Designing a minibinder for acireductone dioxygenase 4

A tryptophan on a loop is the landmark of this site on acireductone dioxygenase 4, a eukaryotic enzyme. The site also takes in a pocket lined with phenylalanines and histidines, a face of beta strands and a neighbouring helix.

Target sequence: MAHLVWMLGENGEEKSFENPNELLPLSRLEEIGVLYWHLDPKKSESEEELTKIRRERGYSYFDLTEICPDKLENYEEKLKSFYCEHIHADEEIRYCLEGSGYFDVRDKDDKWIRIWIKEGDMIILPAGIYHRFIVDSNNYIKLMRLFIGEPVWTAYNRPQEDHPVRQEYVKNVKGDTGFALAAH

Starting binder, 90 residues: MSIKEDMREALREARRRGLSYAQAAKALTEERGPYGFALFLNAYKDGDAELRRAAKKMLEELKRDDRELYEFLKEQVRMYRPPKQRDFNM

Structure prediction before any mutation:
């Protein structure tokens, strides 16, 4: 199934079919340092590739997380927290094993890009990128989360222009080379 | 639908097929890829008594019957940490 990426409206809203959102190629993610793979979670070949990614990037931690009303305590409060635009001090690695959800990220012009992550989609958001998470109408996603060493899950709500990790991210995006990207 | 229920169904299927615990573990990982590994790990670290017992027997039999898979799963168990509700962020 093809991955779907699109621009949101000026205020972060979805547009109707009369004024549809602008679809974007996956290559637009490369410009802002977002990495993507599709790894069918029910194929042994995918486990081999996942292991390679984890080894190459040093992901020595992982967990399994279900985001849905039955499994997440204080579900509505947590959803509001995920929707607050924020950064992390470390890159964010999420692999969808089942279900779906949205990751919204800010592009170079501070516009919202919505990324629809479905079963088999794996994404890495760079440290310092402004982002948020939103459940979609399925109201369910099963994720593998990865990390280098002991995880620090702290979210720093926007504005964070004084945060060193944010400053480094902005420098890399505005730099002459952009990000070095892994194969998809 | 749930990780634990999918594991229970995998165990029921393995029993219907007459598989040993080692064979069931191989079926989980070789036939179901990353999701199969997830089912095993959840059963081992966060399962109820039945699921934990089954996952432990899988490792015990693999140690004898498929040392390479045994060592890989042992390493995955070491790296896997059930998330705490308080520290859950996206």
């Amino acid at each position: 199934m093809a991955h779907l990426v699109w621009m949101l409206g000026e205020n972060g809203e979805e547009k109707s079919f009369e004024n549809p959102n602008e679809l974007l190629p996956l290559s637009r993610l490369e410009e802002i340092g977002v990495l993507y793979w599709h790894l069918d979670p029910k194929k042994s070949e995918s486990e081999e590739e996942l292991t390679k990614i984890r080894r190459e990037r040093g992901y020595s931690y992982f967990d399994l997380t279900e985001i849905c009303p039955d499994k997440l305590e204080n579900y509505e409060e947590k959803l509001k927290s995920f929707y607050c635009e924020h950064i992390h001090a470390d890159e964010e690695i999420r692999y969808c094993l089942e279900g779906s959800g949205y990751f919204d990220v800010r592009d170079k012009d501070d516009k919202w890009i919505r990324i629809w992550i479905k079963e088999g989609d794996m994404i890495i958001l760079p440290a310092g990128i402004y982002h948020r998470f939103i459940v979609d109408s399925n109201n369910y996603i099963k994720l593998m989360r990865l990390f280098i060493g002991e995880p620090v899950w702290t979210a720093y709500n926007r504005p964070q222009e004084d945060h060193p990790v944010r400053q480094e991210y902005v420098k890399n995006v505005k730099g002459d080379t952009g990000f070095a990207l892994a194969a998809h | 639908m749930s990780i634990k229920e999918d594991m229970r169904e995998a165990l029921r299927e393995a029993r219907r097929r007459g598989l040993s615990y080692a064979q069931a573990a191989k079926a989980l990982t070789e036939e179901r890829g990353p999701y199969g590994f997830a089912l095993f790990l959840n059963a081992y670290k966060d399962g109820d008594a039945e699921l934990r017992r089954a996952a432990k027997k899988m490792l015990e039999e693999l140690k004898r019957d498929d040392r390479e898979l045994y060592e890989f799963l042992k390493e995955q168990v070491r790296m896997y940490r059930p998330p705490k509700q308080r520290d859950f962020n996206m």

Every structure and outcome here is computed, and none is measured. Each round compares a variant with the parent, the best design up to that point.

1. What does M90E do at the end of the binder's tail? Prediction: The mutation is predicted to diminish binding greatly, and the parent stays. The methionine sits among target residues I67, F82, F103, F133 and L143, with its backbone hydrogen-bonded to H88 and H131. The glutamate variant cannot be placed reliably on the target, probably because burying a charge among these nonpolar side chains is costly.

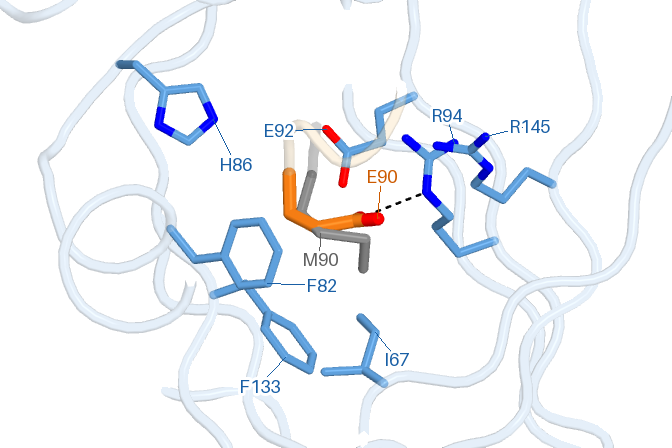
M90E near target I67, F82, H86 and F133, with the old side chain in gray, the new one in orange and target residues in blue. Here and below, any dashes link polar atoms that lie close in one sampled model; the text follows the consensus of the predictions, so the two can differ.

2. How does R32K, in the binder's second helix, fare? Prediction: The predicted effect is neutral, and the mutation is not kept. Arginine and lysine both merely graze target P41, K42 and K43. Exchanging one positive side chain for another at the rim appears to matter little.

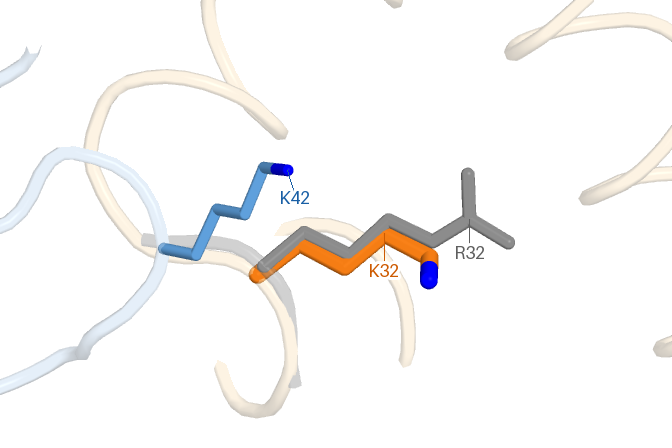
R32K beside target K42.

3. What follows from P34L in the third helix? Prediction: The predicted effect is strongly negative, so proline stays. It nestles against target P41, S46, E47 and Y95, whereas the leucine variant has no dependable bound structure. Leucine is also nonpolar, which suggests that the spot depends on proline's compact shape or its constraint on the backbone.

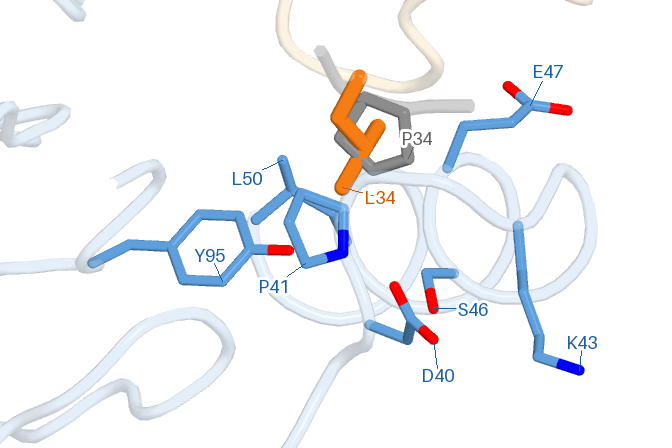
P34L among target P41, S46, E47, L50 and Y95.

4. What about Q76E in the fifth helix? Prediction: This mutation is predicted to diminish binding and is dropped. The glutamine hydrogen-bonds to target R54, and glutamate might seem a natural partner for that arginine, yet the variant's placement is uncertain. Repulsion from the target's nearby E47 is possible, but the contacts do not settle the cause.

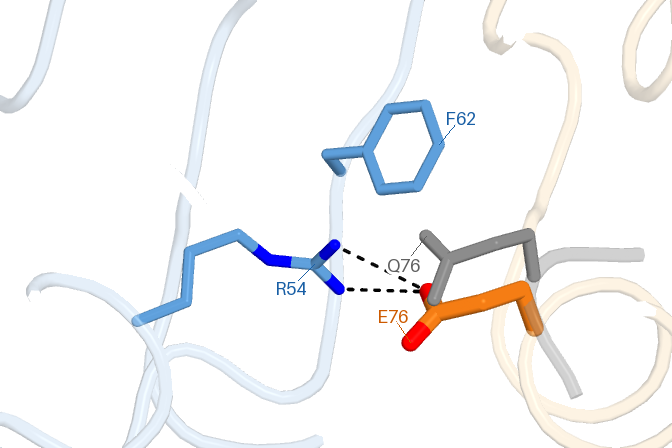
Q76E with target R54 and F62.

5. What happens when I3W in the first helix is paired with P83Y in the tail? Prediction: The pair has a large negative predicted effect, and neither is kept. In the parent, I3 rests on target L64, E66 and K142, while P83 lies against target D63. No trustworthy complex emerges for the variant. Either aromatic ring could crowd the target's strands, but their effects cannot be separated.

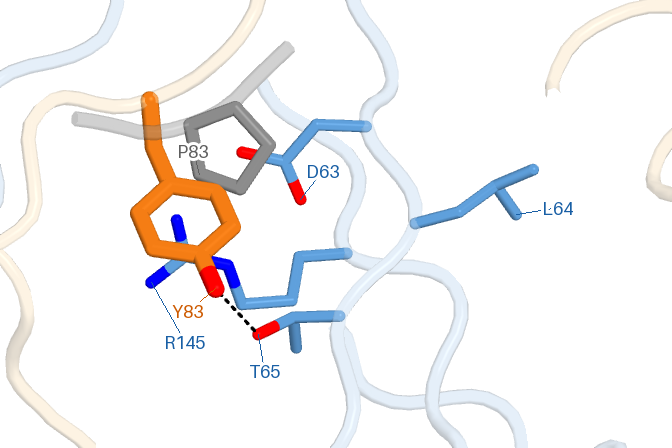
P83Y near target D63, L64, T65 and R145.

6. How does the fifth helix take M79T? Prediction: The predicted effect is negative, leaving the parent in place. Methionine lies across target S60 and F62, which the shorter threonine hardly reaches. Binder Y35 gains a hydrogen bond to target E98, but binder R81 loses its backbone pairing with target F62. The longer side chain seems to help seat this segment against the strand.

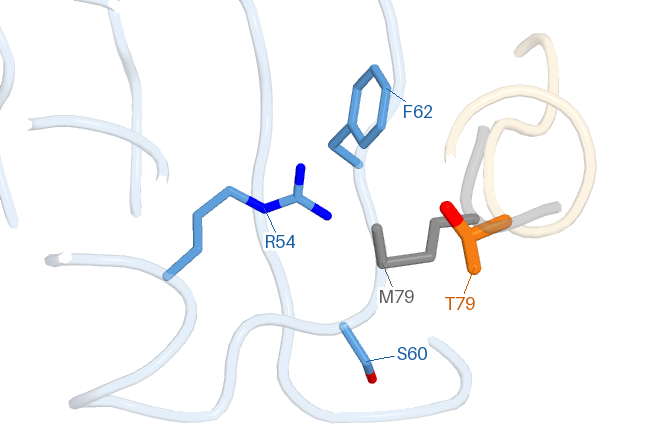
M79T facing target R54, S60 and F62.

7. And M79Q together with D87L in the tail? Prediction: These mutations are predicted to diminish binding sharply, and both are discarded. The parent sets M79 against target S60 and F62, and D87 against the landmark tryptophan, W153. The variant finds no convincing position. A polar residue at 79 may again suit F62 poorly, though D87L could be just as responsible.

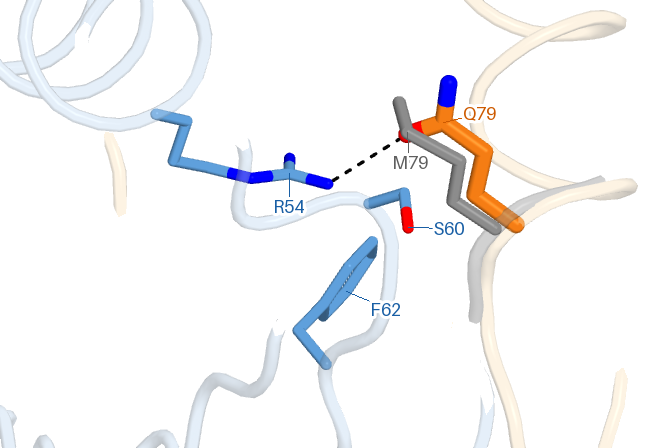
M79Q facing target R54, S60 and F62.

8. What is the effect of F88I, also in the tail? Prediction: It is predicted to boost binding, and the variant becomes the parent. Isoleucine keeps phenylalanine's contacts with target T65 and L72 and adds a backbone hydrogen bond to K78. There are losses too: binder N89 no longer leans on target W153, and binder M90 gives up contact with I67 and its backbone bond to H88. The smaller side chain may let the tail settle more comfortably overall.

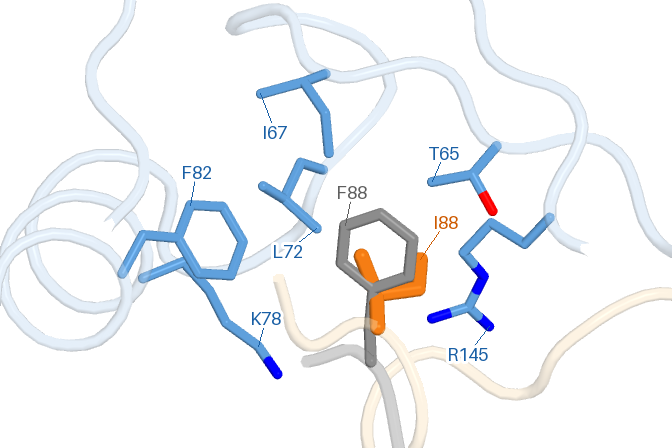
F88I among target T65, I67, L72 and K78.

9. What comes of combining R32K with the tail mutation R86E? Prediction: The predicted effect is strongly positive, and both pass into the new parent. Binder position 32 still only brushes target P41 and K42, and position 86 only skims target K78 before and after. Elsewhere, binder Q76 switches its hydrogen bond from target R54 to E47, and the M90 backbone regains target H88. Since R32K was neutral in an earlier parent, a plausible inference is that reversing the charge near K78 helps. However, R86E is not tested alone, and direct contacts do not explain so large a change.

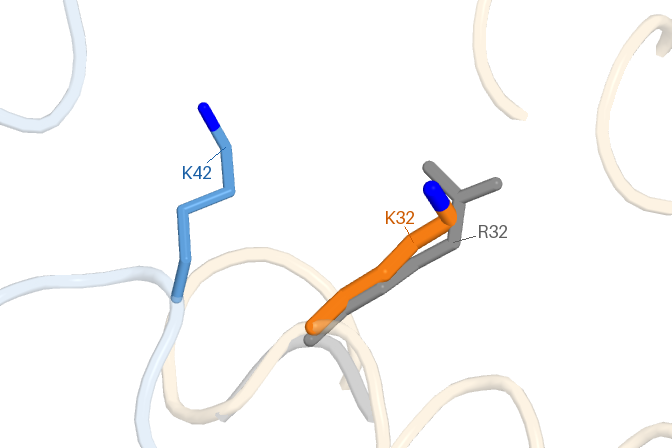
R32K next to target K42.

10. Where does L41A in the third helix lead? Prediction: The mutation is predicted to boost binding and is carried forward. Leucine presses on target F62, while alanine scarcely meets it. Binder F37 now reaches target F62 and L50, and binder P34 also meets L50, although Y35 loses its packing against target P41 and Q76 its bond to E47. Trimming one side chain apparently lets its neighbours fit closer.

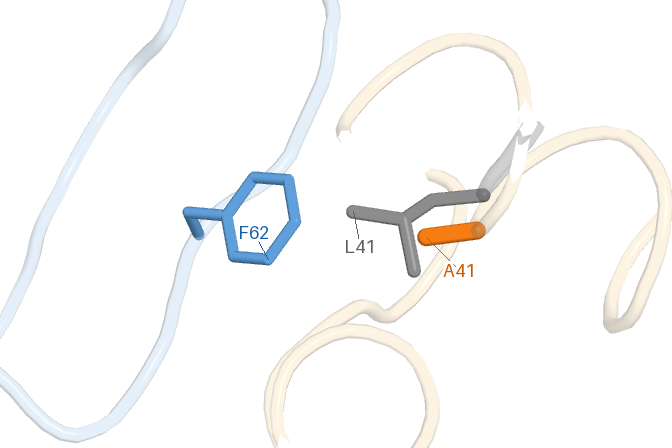
L41A opposite target F62.

11. How do P34H and Q76L perform together? Prediction: Their predicted effect is negative, and the parent is retained. Histidine keeps most of proline's neighbours, adds target M144, hydrogen-bonds to E47 and pairs its backbone with P41. Leucine stays on target F62 but cannot make the hydrogen bond to R54 that Q76 has recovered in this parent. Binder Y35, A41 and N42 gain packing, while F37 loses target L50, F62 and M144. The losses may outweigh the gains, but neither mutation can be blamed alone.

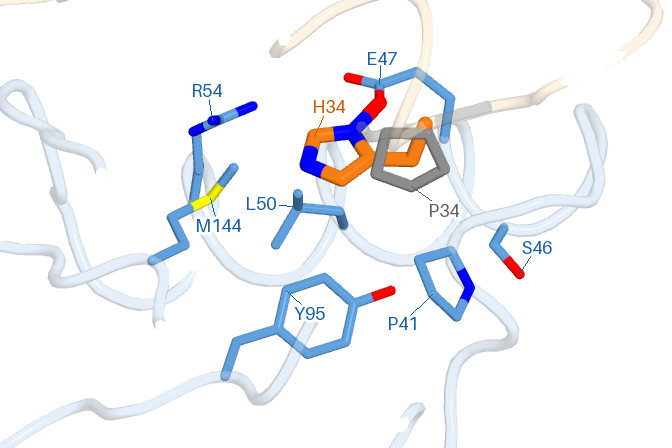
P34H among target P41, E47, L50, Y95 and M144.

12. What does M90F do at the tip of the tail? Prediction: Predicted binding is essentially unchanged, so methionine remains. Phenylalanine meets the same target residues, F82, F103, F133 and L143, and adds I67. Its backbone bonds to target H86 and H88 instead of H86 and H131. Nearby, binder N89 gains target F82 but loses its bond to R145, and binder P83 leaves L64. The pocket seems to accept either large nonpolar side chain.

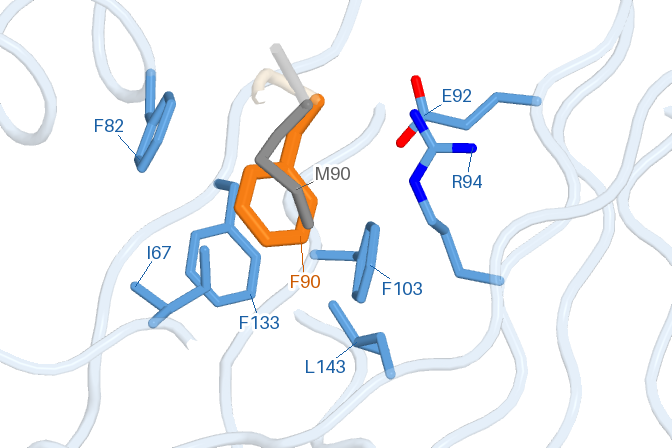
M90F among target I67, F82, F103, F133 and L143.

13. What is the result of Y35F in the third helix? Prediction: The predicted effect is neutral, and tyrosine is kept. Removing the hydroxyl costs a hydrogen bond to target K142. The ring still lies on target L97 and K142 and now also on P41 and K42, and the backbone pairing with P41 survives. Either the hydroxyl contributes little or the added packing makes up for it.

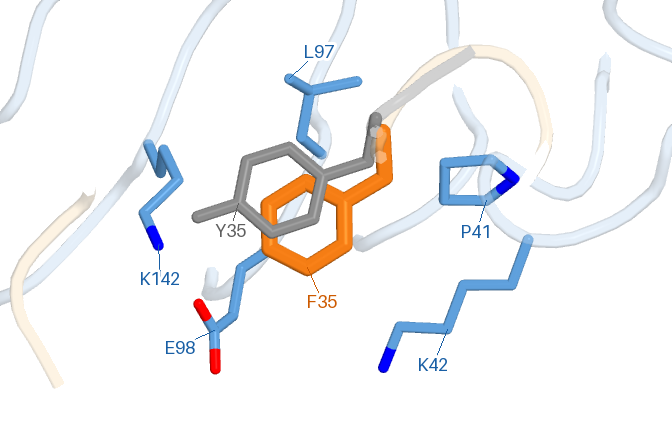
Y35F with target P41, K42, L97 and K142.

14. How does the tail respond to R81F with Q85Y? Prediction: The pair is predicted to diminish binding severely and is set aside. In the parent, R81 lies along target Y61, pairs its backbone with F62 and forms a salt bridge with E150. Binder Q85 hydrogen-bonds to the backbone of target K71 and E73, and through its own backbone to K78. The variant cannot be positioned with confidence. Aromatic rings probably fail to replace the polar side-chain links, though each mutation's share is unknown.

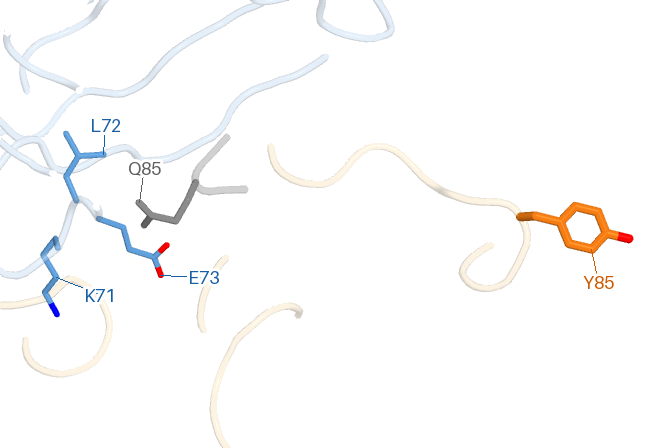
Q85Y near target K71, L72 and E73, with the variant overlaid on the parent's pose.

15. What does I88V change? Prediction: Modelled binding stays about level, and isoleucine is retained. Valine preserves the contacts with target T65 and L72 and the backbone bond to K78, while binder M90 picks up target I67. Both branched side chains appear to fill this space adequately.

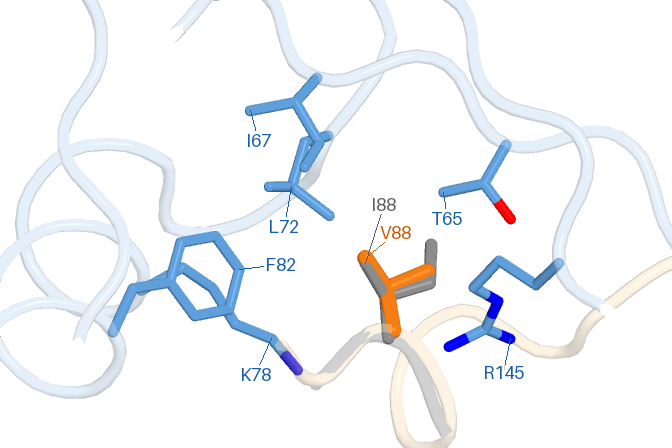
I88V among target T65, I67, L72 and K78.

The best design carries R32K, L41A, R86E and F88I. It is predicted to bind far better than the start, and its interface is modelled with confidence.

Final sequence: MSIKEDMREALREARRRGLSYAQAAKALTEEKGPYGFALFANAYKDGDAELRRAAKKMLEELKRDDRELYEFLKEQVRMYRPPKQEDINM

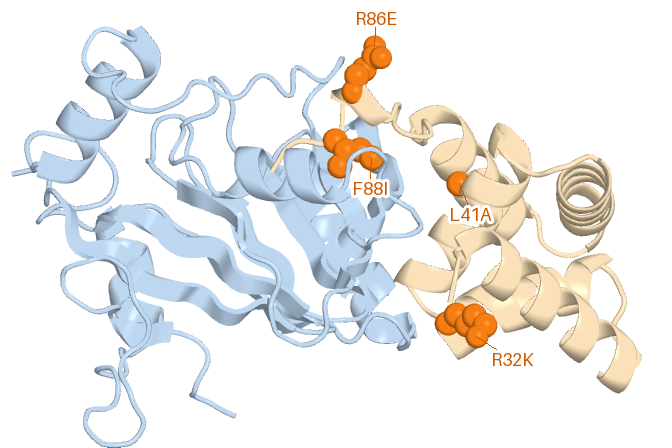
The final complex, with the target in pale blue, the binder in pale orange and side chains that differ from the start as orange spheres.

What does this target want from a binder? In the tail, the predictions favor a large nonpolar residue at 90, methionine or phenylalanine, for the pocket formed by target F82, F103, F133 and L143. At 88 they favor isoleucine or valine over phenylalanine. They also support keeping the polar pair R81 and Q85, which tie the tail to target E150 and the loop around K71. Glutamate at 86, near target K78, is favored in combination with lysine at 32.

On the binder's helices, the predictions favor proline at 34, tyrosine or phenylalanine at 35, glutamine at 76 and methionine at 79. A small alanine at 41 is preferred to leucine, apparently because it lets binder F37 reach target L50 and F62.

The predictions argue against glutamate at 76 or 90, leucine at 34 and threonine at 79. They also disfavor four pairs whose members' contributions remain unresolved: I3W with P83Y, M79Q with D87L, P34H with Q76L, and R81F with Q85Y.